The target is a beta-lactamase-inhibitor-like PepSY-like domain-containing protein from Bacteroidota.

Target sequence: MPEQTDTTATITTGLSDGEITLDRLPGGVKEFVVKNYAGYKMVKALSDPLCQGGDAIDLAIAKAGAPNLSLIFKPDGSFVQQEEDVPLSTATNKIMKVLKTKYADYAVGTQIEKLILADKTVQYLADLTRGSVTREVIFTADGNVVCEK

Starting minibinder sequence: SWLRALYLQMKRMVSANFGKQTPKEVRDNFKAFLKVYVEDGDFSKETAEMMLKEFDEKYIKLLEEKGKKMTKEEVEEALKKFFERLEKKLKKQ

In silico complex, binder last:
Amino acid sequence: MPEQTDTTATITTGLSDGEITLDRLPGGVKEFVVKNYAGYKMVKALSDPLCQGGDAIDLAIAKAGAPNLSLIFKPDGSFVQQEEDVPLSTATNKIMKVLKTKYADYAVGTQIEKLILADKTVQYLADLTRGSVTREVIFTADGNVVCEK
Amino acid sequence: SWLRALYLQMKRMVSANFGKQTPKEVRDNFKAFLKVYVEDGDFSKETAEMMLKEFDEKYIKLLEEKGKKMTKEEVEEALKKFFERLEKKLKKQ
């Protein structure tokens, strides 16, 4: 349940495209961060749909001396996943093999997003380009594609 | 051939990420691709280690010393020359 109190007008107005003021995050999100990410500060929140569709909130958090992270929540405040940009060499060899074969014509970035889902499953999101074509591809650690847009 | 495939993978990455990548990232990604080729049996781990050493000495060192002043085209040409040299070295096997 969102912490926003207005019924219509405030919901339709934002500070910038997709930006959600931190005071307007769904109930429970701030408490989740305090409980599970000690010392991290909330930086910025954006509306950012999930790969397979559906509304989501991307909450950037930061802590001095620690990696920057994004935490993804559904609009009802339920936690979806943690995201961290890591070197591409962090990806499993099975993912690298799929990039080498199925996506051979795409340019791969030097980093990849490591996703840790609520159930602790690890997945990886690669941003790929081929000329003007862009793709986001989510892999399991075994190299299976679970979403592509 | 595996050598051409590896060249194209690296060229696409280096070209697409020009101005946004460090020499260390380029090196680490080259190493990551080499591991796939070794596991697939295209070449030995020892050959991969030689290739990585050559990459460090001939390409990565160049990027560290001059990369900030190189154009995208110069970075790409240097990569092409590296792979041409590597091909000649490998034909001695």

Every structure and binding outcome here is a computer prediction, not a measurement.

A16L, in the binder's first helix, is predicted to be unfavorable for binding. The alanine only grazes target A107 and T129, whereas leucine rests against A107, and new contacts appear elsewhere, including a salt bridge from binder D42 to target K100. These added contacts don't explain the decline. The starting design remains the parent sequence.

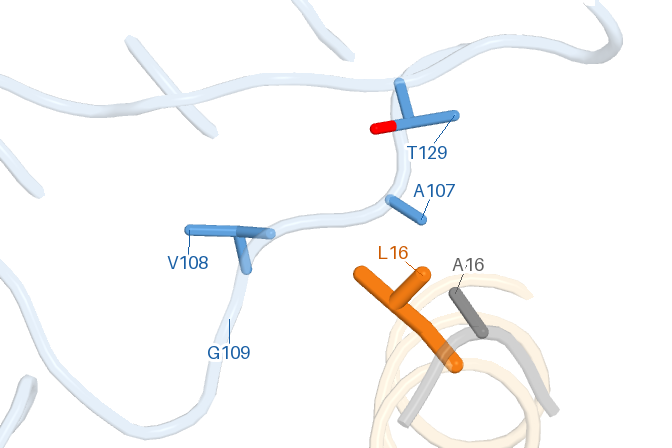
A16L, with the old side chain in gray, the new one in orange, and target A107, V108, G109 and T129 in blue. In every panel, a dashed line is a polar contact in that particular model; the discussion ignores those that don't recur across predictions.

Carrying R12H, the binder is predicted to be much weaker than the parent sequence. R12, on helix 1, hydrogen-bonds to the backbone of target A104, lies against D105 and A107, and forms a salt bridge with D105. With histidine, no reliable bound structure emerges. A shorter, mostly uncharged side chain probably cannot reproduce arginine's hold on this target loop.

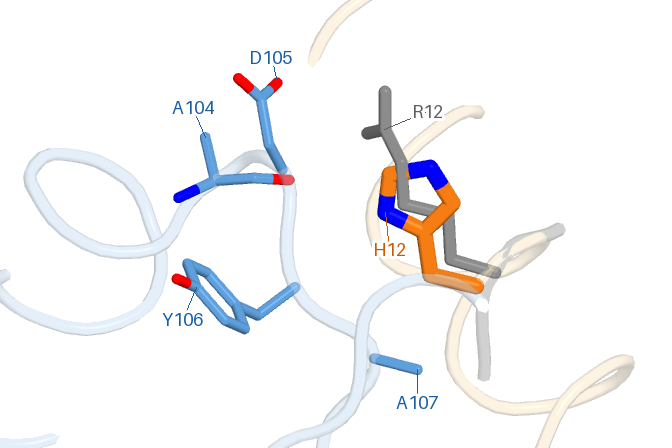
R12H beside target A104, D105, Y106 and A107.

The binder with V36F is expected to underperform the parent sequence by a wide margin. V36, on helix 2, nestles against M96, K97 and K100 of a target helix, where methionine and the lysines' hydrocarbon stems offer a nonpolar surface. The variant cannot be placed with confidence. Phenylalanine is hydrophobic too, so its bulk is the likely problem.

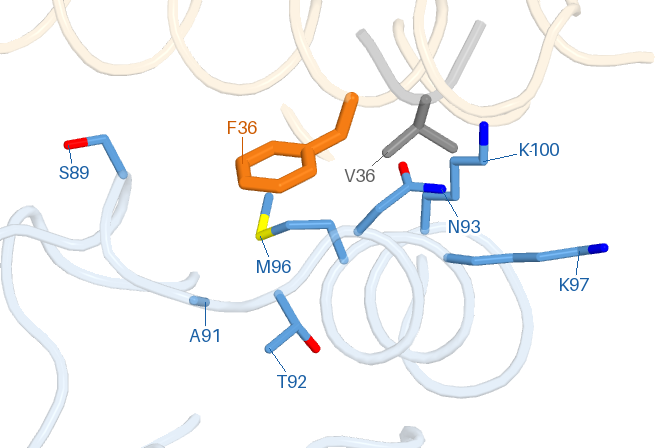
V36F with nearby target residues, including N93, M96, K97 and K100.

D28Q vs. the parent sequence: weaker predicted binding. On helix 2, D28 makes only glancing contact with target S89, and glutamine merely brushes P87 and S89. The substitution removes a negative charge and lengthens the side chain without establishing a firm interaction, but such faint contacts leave the cause of the loss unclear.

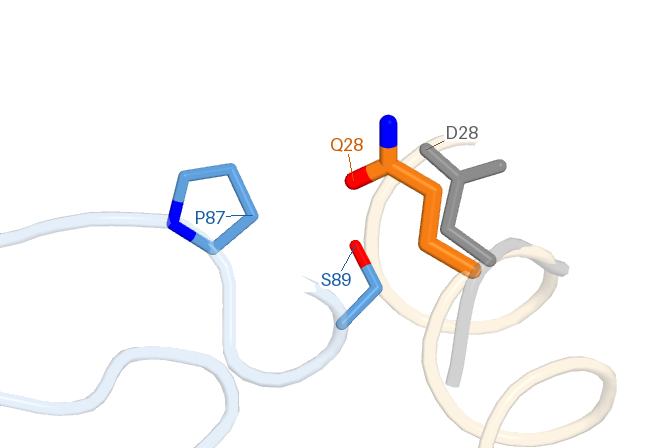
D28Q next to target P87 and S89.

The binder is next modified through R12Q+E39H, and its predicted affinity falls sharply. In the parent sequence, R12 holds the target loop at A104, D105 and A107, while E39 on helix 2 hydrogen-bonds to target N93. The variant has no trustworthy binding geometry. Losing arginine's reach and charge is a plausible cause, given R12H, though this design alone cannot separate the two substitutions.

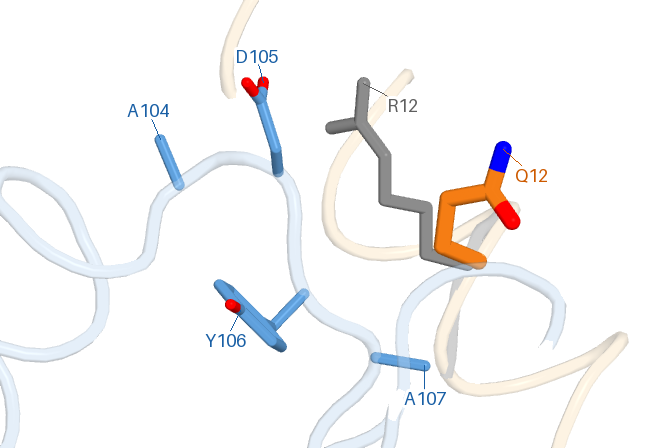
R12Q laid onto the earlier design's pose, near target A104, D105, Y106 and A107.

With E39H on its own, predicted binding improves. Histidine gives up glutamate's hydrogen bond to target N93 and only skims that residue. Further along the interface, however, binder D28 gains hydrogen bonds to the backbone of target L88 and S89 and to the S89 side chain. The benefit may therefore be indirect, with helix 2 settling into a better position. It also points to R12Q as the damaging half of the previous pair. E39H joins the parent sequence.

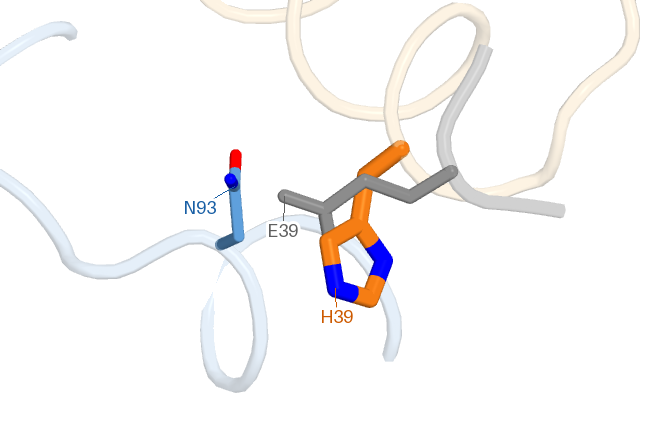
E39H alongside target N93.

M13L is predicted to be strongly unfavorable for binding. M13, on helix 1, leans on target V108, and the leucine version yields no dependable complex. Both residues are hydrophobic and similar in size, so shape may be what matters: leucine's forked end might fit poorly where a flexible methionine can adapt.

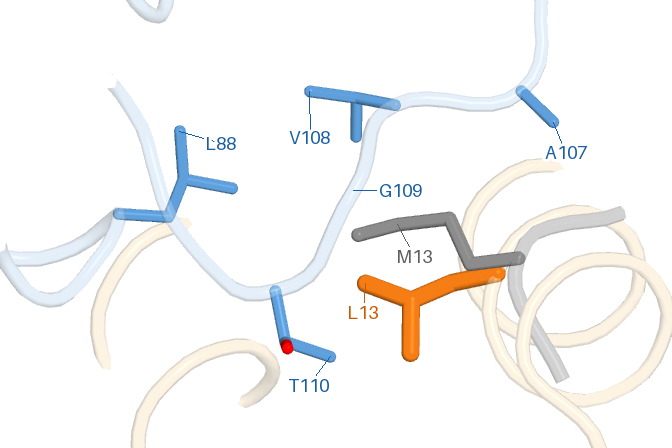
M13L with target L88, A107, V108, G109 and T110.

Carrying N29Q+A32L, the binder is computed to be far weaker than the parent sequence. Both positions are on helix 2, where N29 contacts target L88 and A32 sits against L88, S89 and M96. How the variant would bind is uncertain. Each substitution enlarges a side chain facing L88, so crowding is a reasonable guess, but either could be responsible.

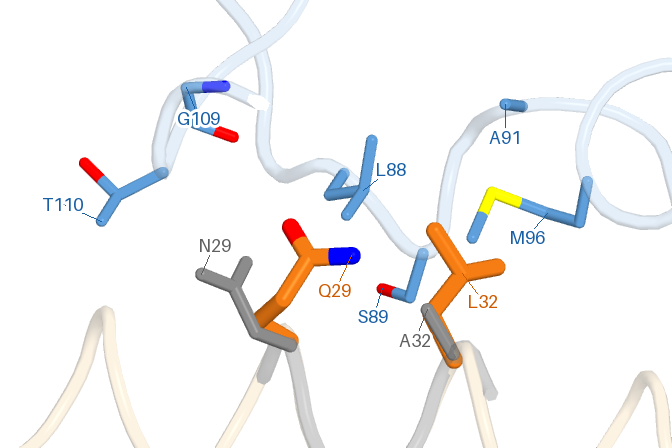
N29Q+A32L laid onto the earlier design's pose, with target residues including L88, S89 and M96.

The binder with N17G falls far short of the parent sequence in predicted binding. N17, on helix 1, hydrogen-bonds to the backbone of target V108 and rests against T110. Glycine has no side chain to do either job, and it also tends to loosen helices. Either effect could explain why no convincing bound arrangement is found.

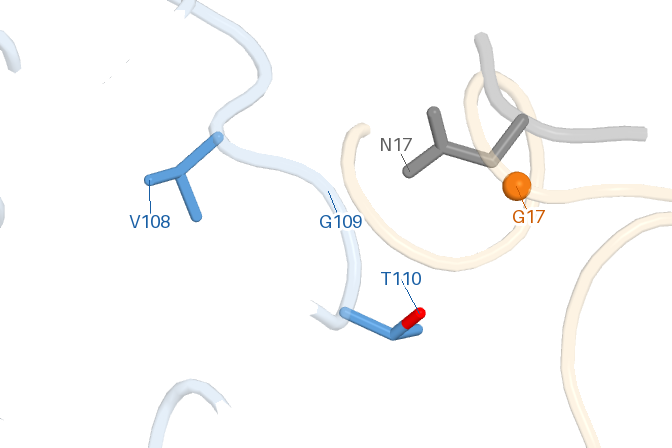
N17G opposite target V108, G109 and T110.

A5Q+M13Y vs. the parent sequence: stronger predicted binding. On helix 1, A5 has no consistent contact with the target, while glutamine reaches K100, lying against it and hydrogen-bonding to its backbone. Tyrosine keeps methionine's contact with target V108 and extends to T110. Both changes plausibly broaden the interface, so neither can take the credit alone. Both enter the parent sequence, alongside E39H.

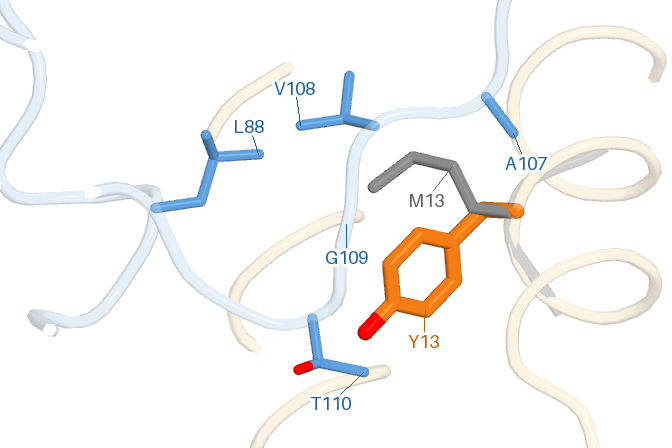
M13Y among target L88, A107, V108, G109 and T110.

When the binder is modified through R12F, its modelled affinity drops steeply. In this parent sequence, R12 still hydrogen-bonds to the backbone of target A104 and lies along D105 and A107, although the salt bridge is absent. Phenylalanine leaves the binding mode unresolved. Its ring supplies bulk but cannot donate that hydrogen bond, which suggests that arginine's long reach and polar tip matter even without a salt bridge.

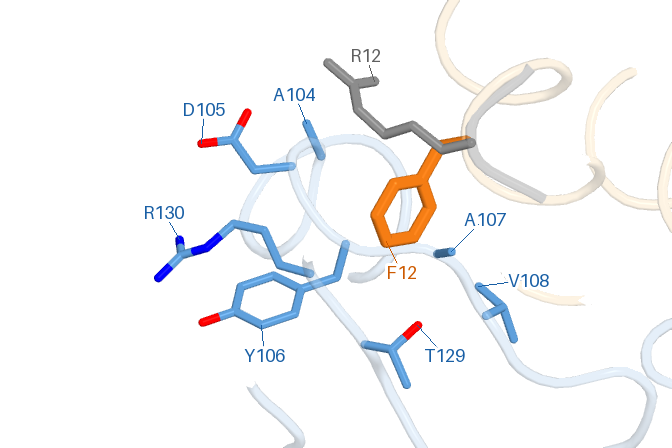
R12F laid onto the earlier design's pose, with target residues including A104, D105, A107 and T129.

For D40E, predicted binding holds about level. D40, on helix 2, sits against target K97 and forms salt bridges with both K97 and K100. The longer glutamate keeps the interactions with K97 but loses the bridge to K100. An acid of either length seems to suit this positively charged patch. With no clear gain, the parent sequence keeps D40.

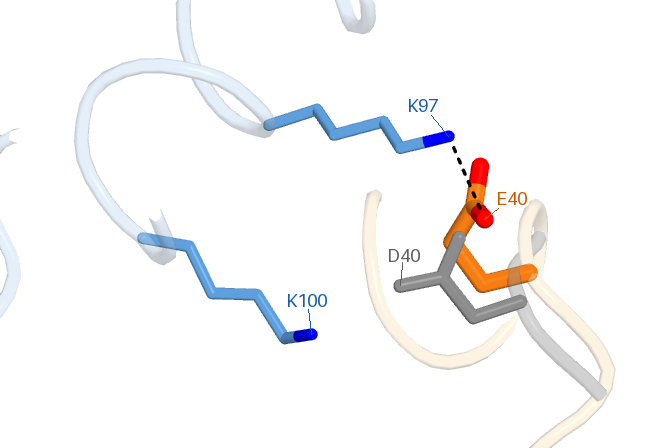
D40E facing target K97 and K100.

E25D+F33L is predicted to be highly unfavorable for binding. Of these helix 2 residues, E25 only brushes target T110 and Q111, whereas F33 presses against M96 and K100. The variant's placement is too uncertain to show new contacts. Losing the aromatic ring's broad nonpolar surface looks the likelier cause, but shortening E25 may also contribute.

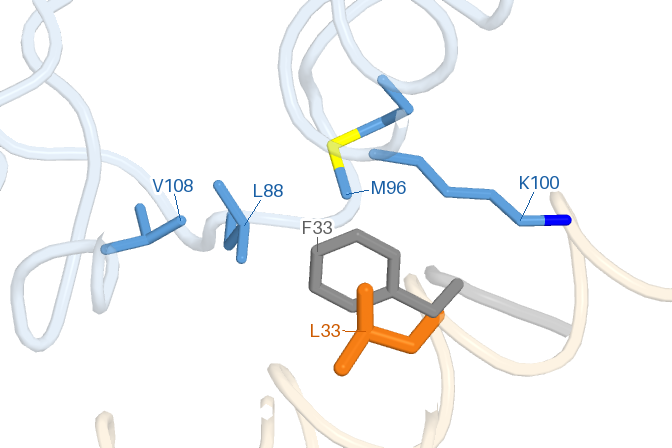
F33L with target L88, M96, K100 and V108.

Carrying Y13I, the binder is expected to be stronger than the parent sequence. Tyrosine lies against target V108 and T110, while isoleucine only grazes A107 and V108, so the contacts don't account for the improvement. Nor is smaller simply better, since leucine, the same size as isoleucine, fares badly in an earlier background. Side-chain shape or sequence context may make the difference. I13 is carried forward with Q5 and H39.

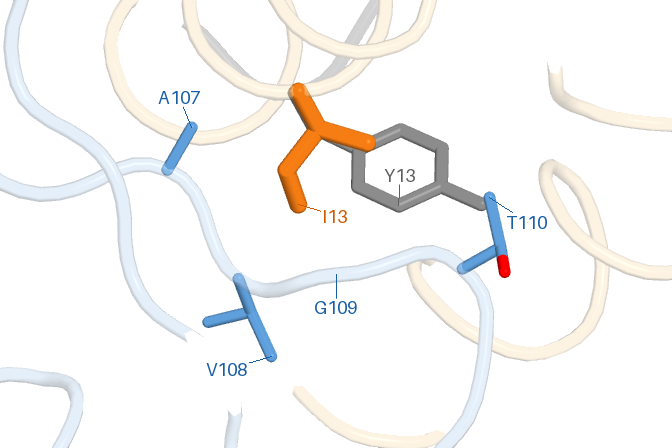
Y13I beside target A107, V108, G109 and T110.

The binder with Q9I+K11L roughly matches the parent sequence in predicted binding. On helix 1, position 9 has only marginal contact with target K100 as either glutamine or isoleucine, and position 11 makes no lasting target contact in either form. The extra hydrophobic surface apparently finds little to bury itself against. Neither substitution is kept.

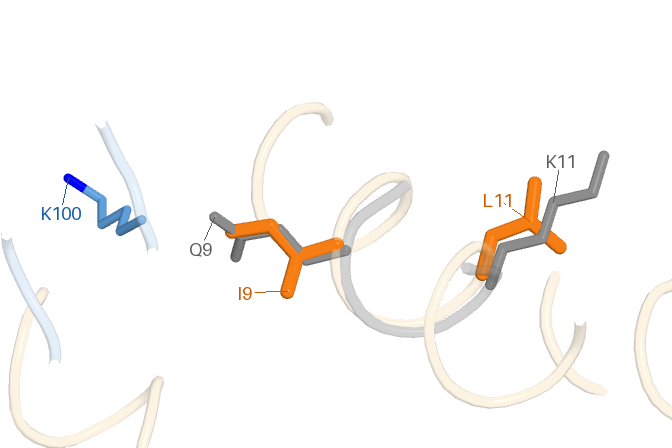
Q9I+K11L shown with target K100.

K11L+N29S vs. the parent sequence: much weaker predicted binding. Position 11 again stays clear of the target, while serine trades N29's packing against target L88 for faint contact with L88 and T110. Neighboring binder D28 loses its contact with target P87 and its hydrogen bonds to the L88 and S89 backbone. New contacts from binder I13 to target V108, and from binder Q21 and E25 to target T110, do not make up for this. Since K11L is tolerated alongside Q9I, N29S is the likelier culprit, perhaps because asparagine helps seat this stretch of helix 2.

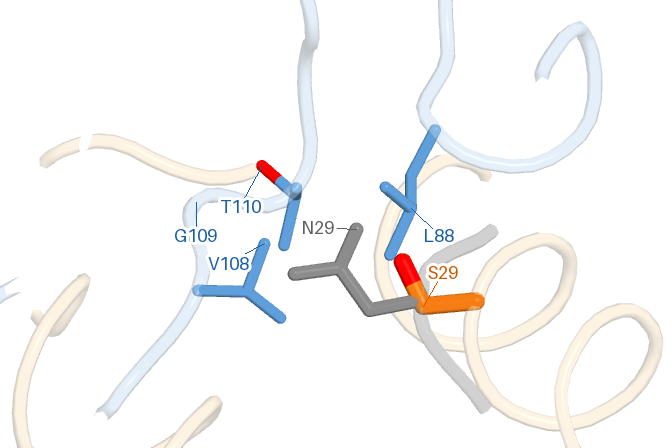
N29S near target L88, V108, G109 and T110.

The current parent sequence is modified through A16L, and its predicted affinity falls a long way. Alanine again only skims target A107 and T129, but this time the leucine variant has no credible docked structure. With losses in two backgrounds, a fair inference is that position 16 has little room to spare, however light its contacts look.

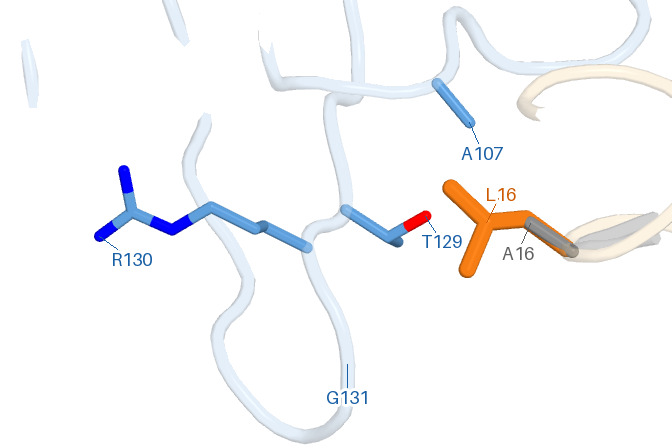
A16L laid onto the earlier design's pose, beside target A107, T129, R130 and G131.

The best design overall carries A5Q+M13I+E39H relative to the start, and it is predicted to bind far better, with a confidently modelled interface.

Final sequence: SWLRQLYLQMKRIVSANFGKQTPKEVRDNFKAFLKVYVHDGDFSKETAEMMLKEFDEKYIKLLEEKGKKMTKEEVEEALKKFFERLEKKLKKQ

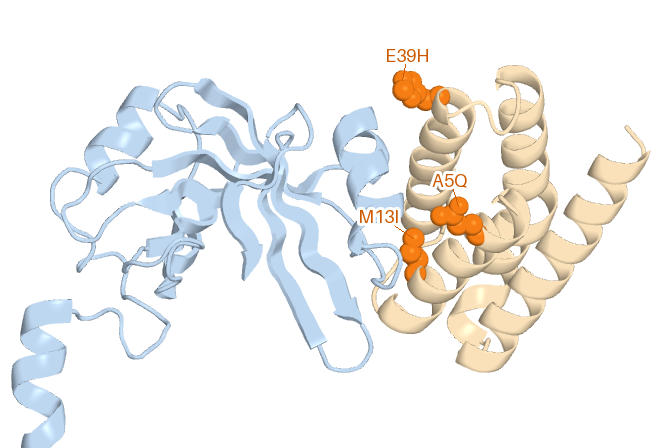
The whole final complex, with the target in pale blue, the binder in pale orange, and the side chains changed by A5Q+M13I+E39H as orange spheres.

For this target, the predictions favor a nonpolar center flanked by side chains that hydrogen-bond to the target's backbone. On binder helix 1, that means arginine at 12 for target A104 and asparagine at 17 for target V108, with a small alanine at 16. Isoleucine is the preferred residue among those tried at 13, for reasons the contacts leave open. Glutamine at 5 rests against target K100, though its contribution is never tested alone.

On binder helix 2, the favored center is a small A32, an aromatic F33 and a compact V36, all meeting target M96. To one side, binder D28 hydrogen-bonds to target L88 and S89, with binder N29 lying against L88. To the other, histidine is preferred to glutamate at 39, near target N93, and an acid at 40 complements target K97 and K100, with aspartate and glutamate doing about equally well.

The predictions argue against replacing binder R12, removing the N17 side chain, putting leucine at 13 or 16, swapping D28 for glutamine, or enlarging V36 to phenylalanine. Changes to N29, A32 and F33 also look risky, although that evidence comes only from paired substitutions. Extra bulk or extra contacts alone are no guide to better predicted binding here, so check that a substitution preserves the central fit and the backbone hydrogen bonds around it.